# Redesigning a minibinder for phosphopantetheine adenylyltransferase

The target is phosphopantetheine adenylyltransferase from Candidatus Colimorpha enterica.

Target sequence: MKNALITGSFDPVTVGHTDIIRRAAEIFDSVTVALCHNTEKKYMFTPEQREKLLTLAVSGMKNVKVAVCRGLVADFAAEVGASVIVRGIRNPVDSAYEADMATINRGLGSHPETVFLPSKPEFLHISSSYVRDMIKYRQPLDGIVPEEAAEYLRSLTV

Starting binder: SKELTEEEKKSRREIAKEVSKLTREERRVVREVILEIIDKYDPSDDDDMKEAYLYSKRVAALYSPEVLQVLLMFLVLYRNRDSSMIDFLLRALN

Here is the predicted structure of the unmutated complex.
């Protein structure tokens, strides 16, 4: 029974995120997608909006559930029964960052293990900040936000 | 009487060991960088964390590999949202 955890702020969720989530759902028995909120930071969307966007985005995935994460990630992983954290890698900077973080994390006795999935070529340029820029400059969102969440997202951006 | 797990005790020992390798000036610089990162960057935002990582590497290039090691330890704790261990690290750097 392998249960995966994917964490993020999801401000907002993107097609890059759902690509990684869907592929993790095909590999693992279940996936928890945890929305993490830093109360000291200003987000474009409220926690409630981000949770709804995320829920819509994964609605077609039977073994994926959405949760809200507060506090230490390792404690949350234990609470939801996750044995593996899954993270996406888009580019060489991501790879170097993740390699350094993993090396230090093992030295600090961190659990659970981290698995990396490379992003598909068509999603390499897509991040939440890229989507936020598109919203800011009133650019089309087609192909960068999950279709299941697109109508609701557009309703928030007027 | 705070009860620490064996894993927490191990992490504290590793942090103290790495901090002990820093000069007084290096401890001051690392502490300042940590506080700046906490102020500017969201630990749950991967783009923010990668910016913090690149910043940490630039600062460490001006000092030592030991500075980089401690800054990377901080970034791991920060991404994990381990506020209690971050507090310990900051105290060790004083």
């Amino acid at each position: 029974m392998k249960n995966a955890l994917i964490t993020g702020s999801f401000d907002p969720v993107t097609v890059g995120h759902t690509d990684i989530i869907r592929r993790a759902a095909e590999i693992f028995d279940s996936v928890t997608v945890a929305l993490c909120h830093n109360t000291e930071k200003k987000y474009m969307f409220t926690p409630e909006q981000r949770e709804k966007l995320l829920t819509l985005a994964v609605s077609g995935m039977k073994n994926v559930k959405v949760a809200v994460c507060r506090g230490l990630v390792a404690d949350f992983a234990a609470e939801v029964g996750a044995s593996v954290i899954v993270r996406g890698i888009r580019n060489p900077v991501d790879s170097a960052y993740e390699a350094d973080m993993a090396t230090i994390n093992r030295g600090l006795g961190s659990h659970p293990e981290t698995v990396f999935l490379p992003s598909k070529p068509e999603f390499l340029h897509i991040s939440s900040s890229y989507v936020r820029d598109m919203i800011k400059y009133r650019q089309p969102l087609d192909g960068i936000v999950p279709e299941e969440a697109a109508e609701y997202l557009r309703s928030l951006t007027v | 009487s705070k009860e620490l797990t064996e894993e927490e005790k191990k992490s504290r020992r590793e942090i103290a060991k790495e901090v002990s390798k820093l000069t007084r000036e290096e401890r001051r610089v690392v502490r300042e960088v940590i506080l700046e990162i906490i102020d500017k960057y969201d630990p749950s935002d991967d783009d923010d964390m990668k910016e913090a990582y690149l910043y940490s590497k630039r600062v460490a290039a001006l000092y030592s590999p030991e500075v980089l090691q401690v800054l990377l330890m901080f970034l791991v704790l920060y991404r994990n949202r381990d506020s209690s261990m971050i507090d310990f690290l900051l105290r060790a750097l004083n």

Every structure and binding outcome here is a computed prediction, not a measurement.

## Round 1: Ile15 to Phe, Tyr53 to Asp, Leu77 to Phe

Problem: Are these binder substitutions likely to gain or lose affinity?

Solution: A large loss is predicted. Tyr53, in the binder's third helix, lies against the target's Ala96, Tyr97 and Asp100, hydrogen bonding to Asp100 and the Ala96 backbone. Aspartate keeps only the Tyr97 packing and sets negative charge beside Asp100, a plausible penalty. Phe15 makes no steady contact, while Phe77 still meets the target's Leu108.

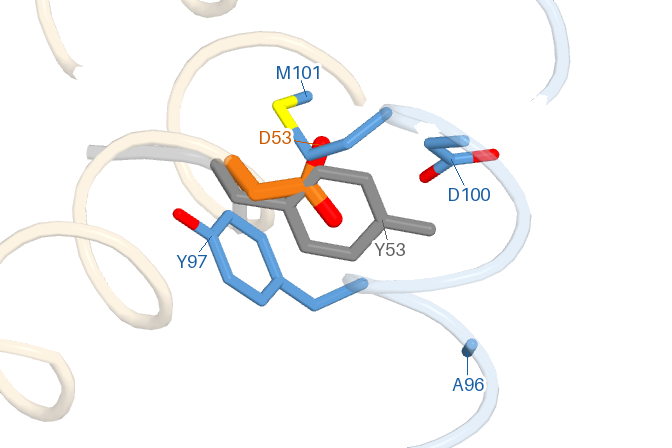
Tyr53 to Asp near Ala96, Tyr97 and Asp100, with the old side chain gray, the new one orange and target residues blue. The close-ups each come from a single predicted structure, whose polar contacts are dashed; the discussion ignores those that don't recur across predictions.

## Round 2: Glu7 to Ser, Lys40 to Asp, Gln69 to Ile

Problem: How do these substitutions change binding?

Solution: Predicted binding stays about the same, so the starting design stands. In the first helix, Ser7 trades packing on the target's Gly109 for a hydrogen bond to the Ser110 backbone. Asp40 keeps a bond to the target's Lys41 that needs only the binder's backbone, and Ile69 settles against the target's Ile104.

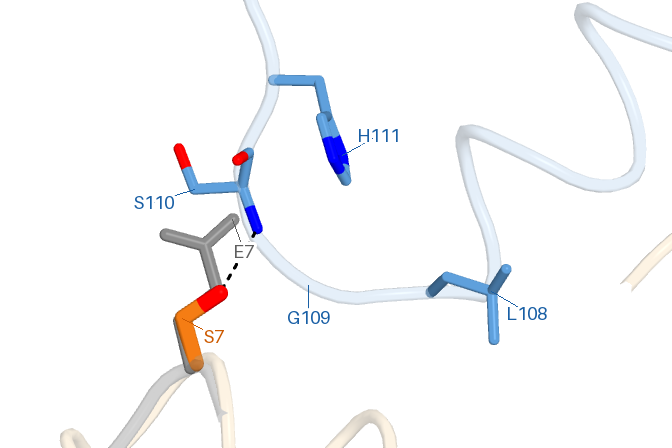
Glu7 to Ser beside the target's Gly109 and Ser110.

## Round 3: Asp47 to Asn, Lys57 to Arg, Asn80 to Asp

Problem: Which binds more strongly, this variant or the best design so far?

Solution: The best design so far, by a wide predicted margin. Neutral Asn47, in the third helix, loses aspartate's salt bridge to the target's Arg90 and hydrogen bonds to Ser127 and Ser129. Asp80, ending the fourth helix, loses hydrogen bonds to the target's Val73 and Asn105. Arg57's new salt bridge to the target's Asp100 apparently cannot compensate.

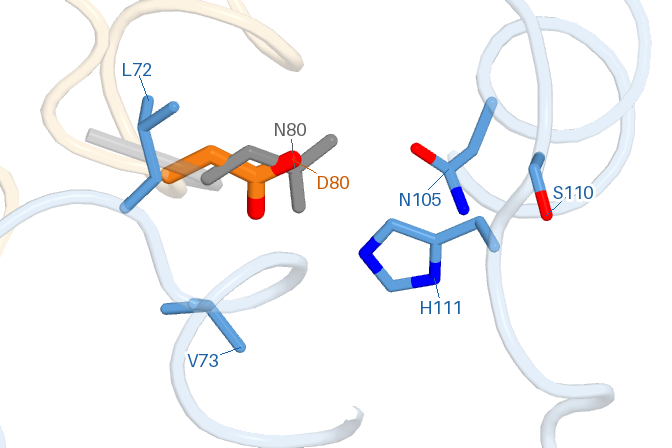
Asn80 to Asp near the target's Val73 and Asn105.

## Round 4: Pro43 to Gln, Lys50 to Arg, Asp82 to Leu

Problem: Would the binder bind better or worse after these substitutions?

Solution: Worse, the prediction says. Arg50 preserves lysine's salt bridge to the target's Asp94, but packs on Val93 instead of Asp94 and Tyr97, so charge alone may not suffice. In the loops, Gln43 gains a hydrogen bond to the target's Asn38, and Leu82 keeps contact with the target's Leu72.

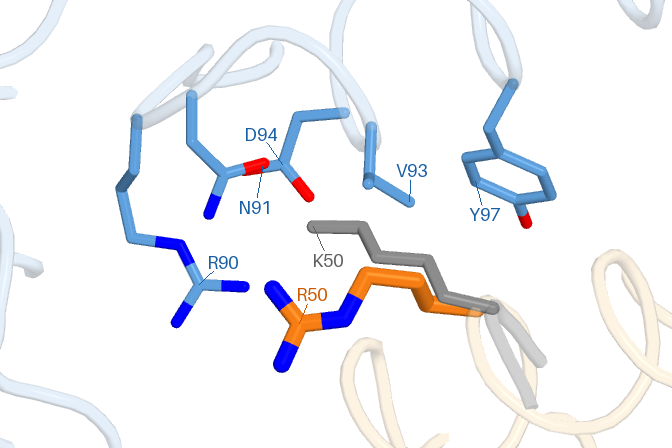
Lys50 to Arg among the target's Val93, Asp94 and Tyr97.

## Round 5: Glu7 to Ile, Met49 to Thr, Arg79 to Lys

Problem: Is affinity likely to rise or fall?

Solution: It is expected to fall sharply. Arg79, in the fourth helix, forms a salt bridge with the target's Glu98, hydrogen bonds to Tyr97 and packs on Met101. Lysine, lacking arginine's broad guanidinium group, loses these yet remains near the target's positive Arg87. Thr49 replaces packing on Tyr97 with a hydrogen bond, and Ile7 rests on the target's Gly109 and Ser110.

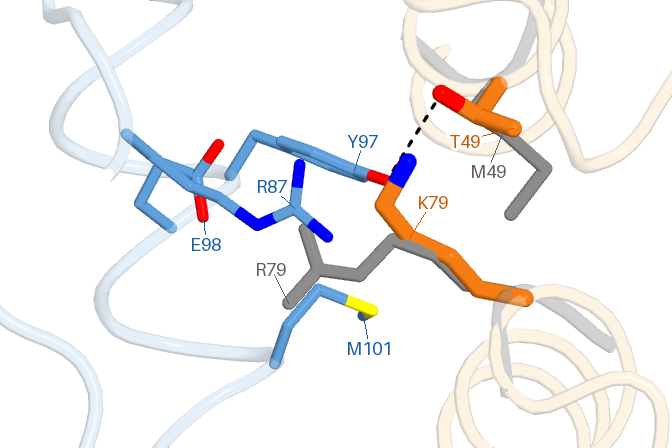
Arg79 to Lys and Met49 to Thr around the target's Arg87, Tyr97, Glu98 and Met101.

## Round 6: Glu14 to Asp, Val76 to Leu, Arg79 to Leu

Problem: What happens to binding here?

Solution: Predicted binding erodes severely, and no reliable bound arrangement emerges, leaving no new contacts to interpret. Val76 normally nestles among the target's Met101, Ile104, Asn105 and Leu108, where leucine might be too large. Leu79 cannot supply arginine's polar bonds. Glu14 only grazes the target to begin with.

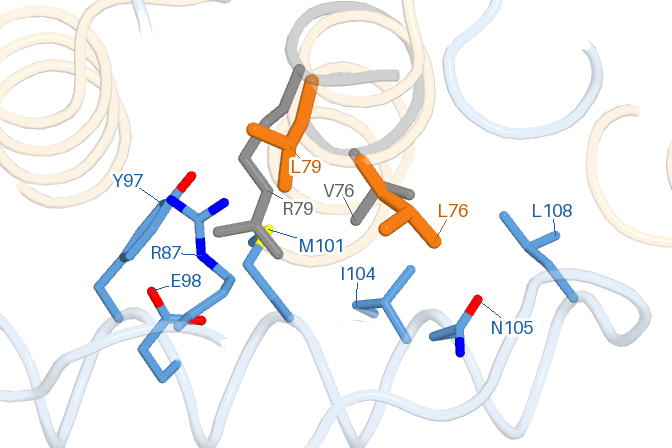
Val76 to Leu and Arg79 to Leu by the target's Glu98, Met101, Ile104 and Leu108.

## Round 7: Glu7 to Asn, Lys40 to Arg, Arg79 to Tyr

Problem: How does this variant rank against the best design so far?

Solution: It is predicted to bind more weakly. Tyr79 retains packing on the target's Met101 and hydrogen bonds to Thr7, but loses the links to Glu98 and Tyr97, again suggesting that arginine suits this site. The binder's Asn7 and Arg40 merely brush the target.

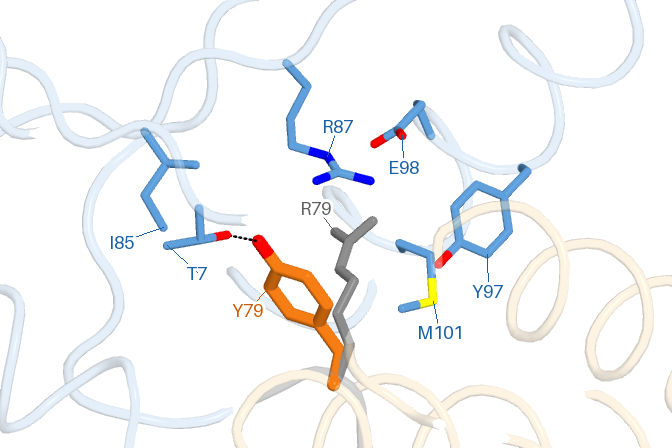
Arg79 to Tyr near the target's Thr7, Glu98 and Met101.

## Round 8: Glu7 to Asp, Asp42 to Thr, Asn80 to Thr

Problem: Will binding be better or worse?

Solution: Worse, as modelled. In the loop before the third helix, Thr42 still touches the target's Lys41 and Tyr43 but drops the hydrogen bond to Tyr43. Thr80 keeps the backbone bond to the target's Val73 and loses the bond to Asn105, perhaps for want of an amide side chain. Asp7 makes only glancing contact.

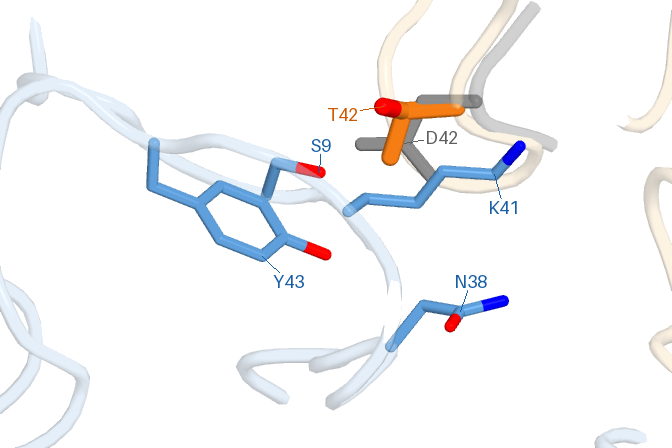
Asp42 to Thr beside the target's Lys41 and Tyr43.

## Round 9: Asp42 to Ile, Gln69 to Glu, Leu72 to Asn

Problem: Is this variant likely to gain or lose affinity?

Solution: A loss is predicted. Ile42 has no polar side chain for the target's Tyr43 and shifts toward Glu40 and Lys41. In the fourth helix, polar Asn72 meets the target's Met101 and Ile104, probably a poor match, while the binder's Met73 and Val76 lose Leu108. Glu69 remains marginal.

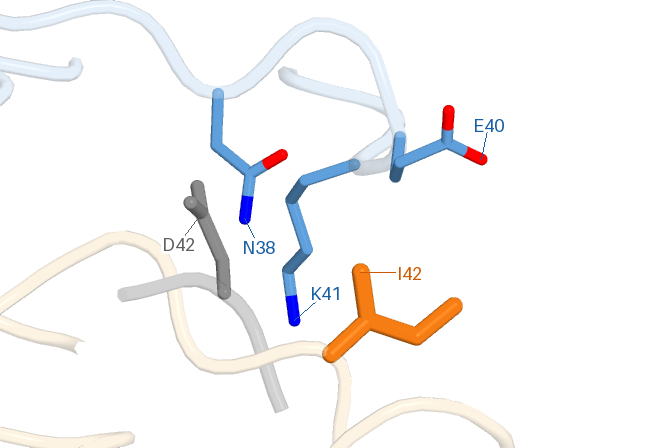
Asp42 to Ile near the target's Glu40 and Lys41, with the old binder overlaid on the new pose.

## Round 10: Pro43 to Thr, Tyr53 to Phe, Leu75 to Val

Problem: How do these substitutions affect binding?

Solution: They greatly weaken it in the prediction. Phe53 keeps a ring against the target's Tyr97 and Asp100 but, without a hydroxyl, bonds to neither Ala96 nor Asp100. A ring alone may be insufficient, although the smaller Val75, still on the target's Met101, could share the blame. Thr43, like proline, hardly engages the target.

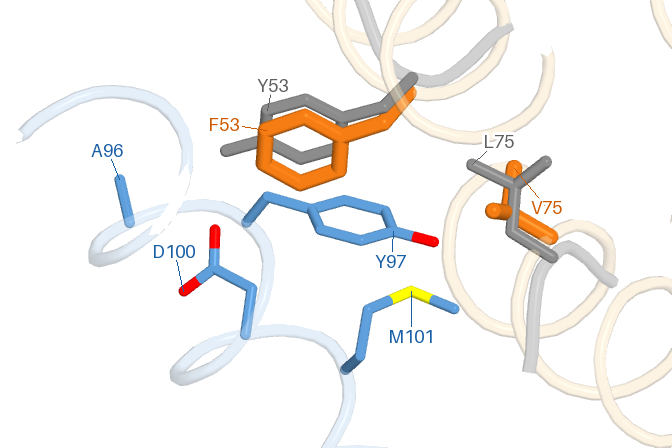
Tyr53 to Phe and Leu75 to Val against the target's Tyr97, Asp100 and Met101.

## Round 11: Tyr53 to Trp, Asn80 to Gln, Asp82 to Asn

Problem: Which binds more strongly, this variant or the best design so far?

Solution: The variant is predicted to be stronger, and all its substitutions carry forward. Trp53 covers the target's Ala96, Tyr97 and Asp100 and, as a ring with a hydrogen bond donor, still bonds to Asp100. The binder's Lys57 gains a salt bridge there too. Gln80 preserves the bonds to the target's Val73 and Asn105 and reaches His111, while Asn82 stays on the target's Leu72. No substitution earns sole credit.

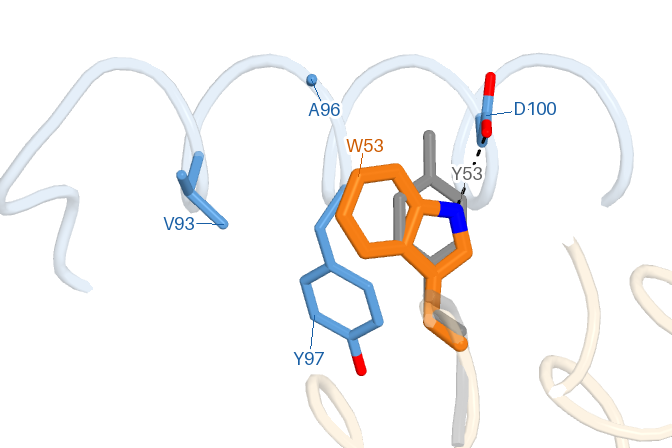
Tyr53 to Trp over the target's Ala96, Tyr97 and Asp100.

## Round 12: Lys10 to Ile, Ser44 to Phe, Tyr63 to Glu

Problem: Would the binder bind better or worse with these substitutions?

Solution: Better, by prediction, and this becomes the best design so far. Phe44 keeps serine's backbone bond to the target's Ser9 and, though losing a bond to Asn38, extends its packing to Gly8, Cys36 and Val73. Filling that largely nonpolar patch is the likeliest explanation, since Ile10 only skims the target and Glu63 makes no lasting contact.

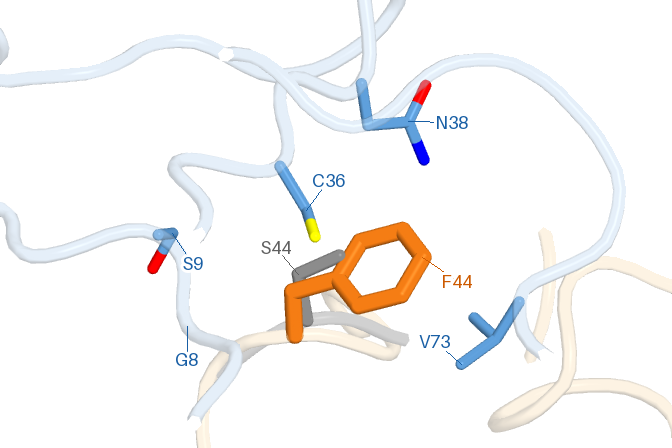
Ser44 to Phe among the target's Gly8, Ser9, Cys36 and Val73.

## Round 13: Phe44 to Ser, Trp53 to Tyr, Gln80 to Asn

Problem: Is affinity likely to rise or fall with these reversions?

Solution: It is expected to fall. Ser44 gives up the target's Gly8 and Val73. Tyr53 regains its bond to the target's Ala96 backbone, and Asn80 bonds as glutamine does, so the contacts point mainly to the missing phenylalanine, without isolating it.

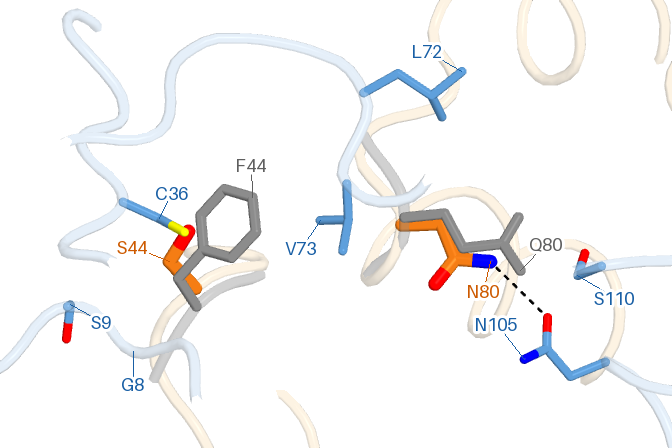
Phe44 to Ser and Gln80 to Asn near the target's Gly8, Val73 and Asn105.

## Round 14: Asp42 to Asn, Leu75 to Met, Arg79 to Met

Problem: What do these substitutions do to binding?

Solution: Computed binding drops steeply. Met79 escapes the like charge of the target's Arg87 but forfeits the bonds to Glu98 and Tyr97. Asn42 loses hydrogen bonds to the target's Ser9 and Tyr43, and nearby Phe44 slips off Gly8 and Val73. Met75 maintains contact with the target's Met101.

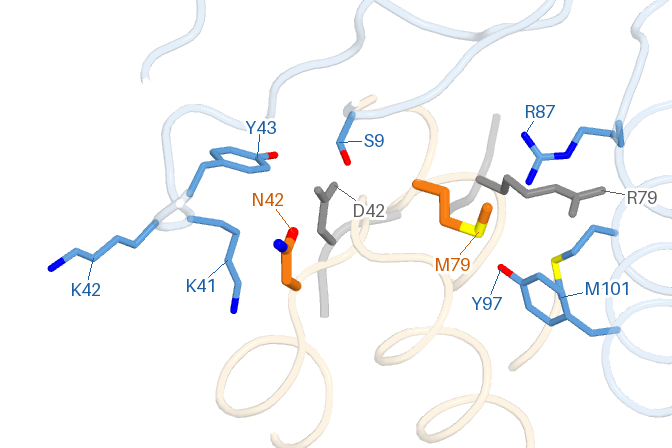
Arg79 to Met and Asp42 to Asn near the target's Ser9, Tyr43, Arg87 and Tyr97.

## Round 15: Lys40 to Met, Phe44 to Leu, Asp47 to Ala

Problem: How does this variant rank against the best design so far?

Solution: Far below it in predicted strength. Leu44 moves toward the target's Cys36, His37 and Asn38, abandoning Gly8, Ser9 and Val73, so hydrophobicity alone seems inadequate. Ala47 has no carboxylate for the target's Arg90, Ser127 and Ser129. Met40 loses only a faint contact.

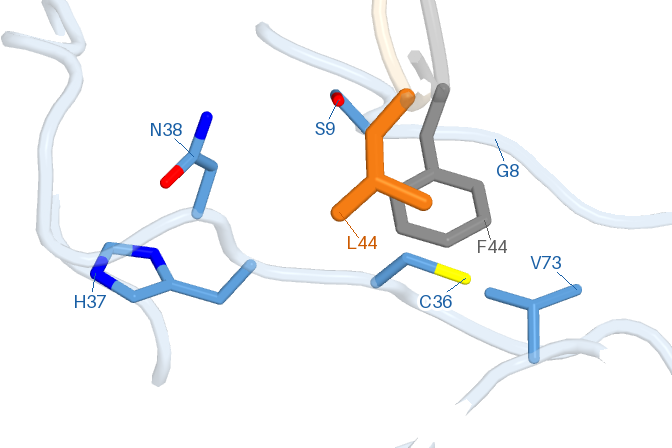
Phe44 to Leu near the target's Ser9, Cys36, His37 and Asn38.

## Round 16: Asp45 to Glu, Lys50 to Tyr, Lys57 to Tyr

Problem: Will this variant bind better or worse?

Solution: Much worse, according to the prediction. Tyr50 loses the salt bridge to the target's Asp94, and Tyr57 reduces the one to Asp100 to a hydrogen bond. Glu45 keeps its salt bridge to the target's Arg132 and bonds to Ser9, but approaches negative Asp11. Poorer charge matching is a plausible cause.

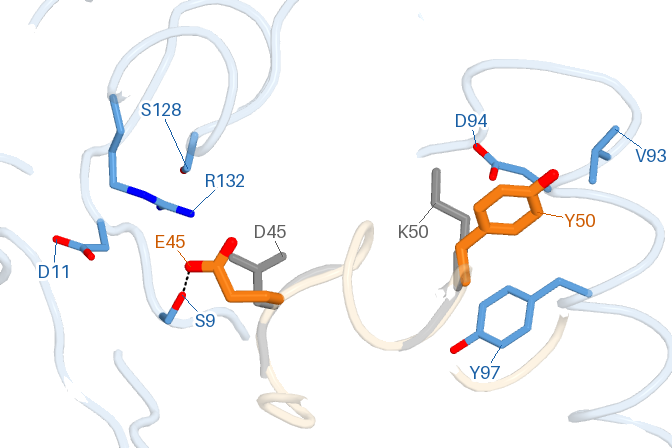
Asp45 to Glu and Lys50 to Tyr near the target's Asp11, Asp94 and Arg132.

## What this target wants from a binder

The best design overall comes from round 12 and carries Ile10, Phe44, Trp53, Glu63, Gln80 and Asn82. Its interface is confidently modelled, and it is predicted to bind far better than the start.

Final binder: SKELTEEEKISRREIAKEVSKLTREERRVVREVILEIIDKYDPFDDDDMKEAWLYSKRVAALESPEVLQVLLMFLVLYRQRNSSMIDFLLRALN

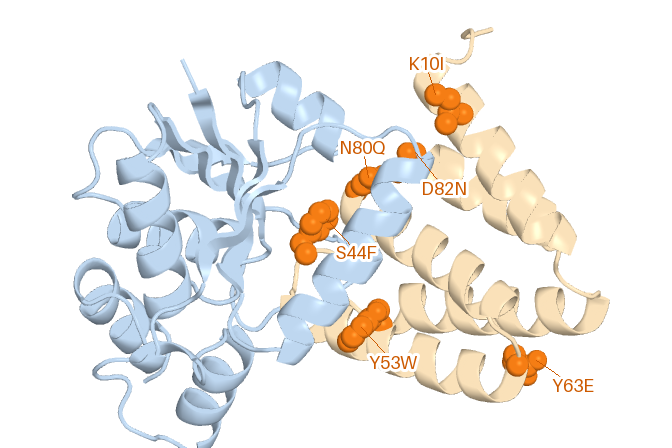
The final complex, with the target pale blue, the binder pale orange and side chains that differ from the start as orange spheres.

The predictions favor phenylalanine at binder position 44 against the target's Gly8, Cys36 and Val73, and a hydrogen-bonding aromatic at 53 facing Asp100, with tryptophan in the best design. Nonpolar binder residues 72, 73, 75 and 76 cover the target's Met101, Ile104 and Leu108, and an amide at 80 meets Asn105.

They also favor matched charges: the binder's Asp45, Asp46 and Asp47 face the target's Arg132, Arg87 and Arg90, while its Lys50, Lys57 and Arg79 face Asp94, Asp100 and Glu98. The binder's Asp42 anchors its loop to the target's Ser9 and Tyr43.

Because substitutions come in groups, individual effects remain inferences, but the predictions argue against replacing the binder's Arg79, Asp47, Asp42 or Lys50, shrinking Phe44, or leaving position 53 without a hydrogen bond donor. Even conservative swaps can lose the contacts that appear to hold this interface together.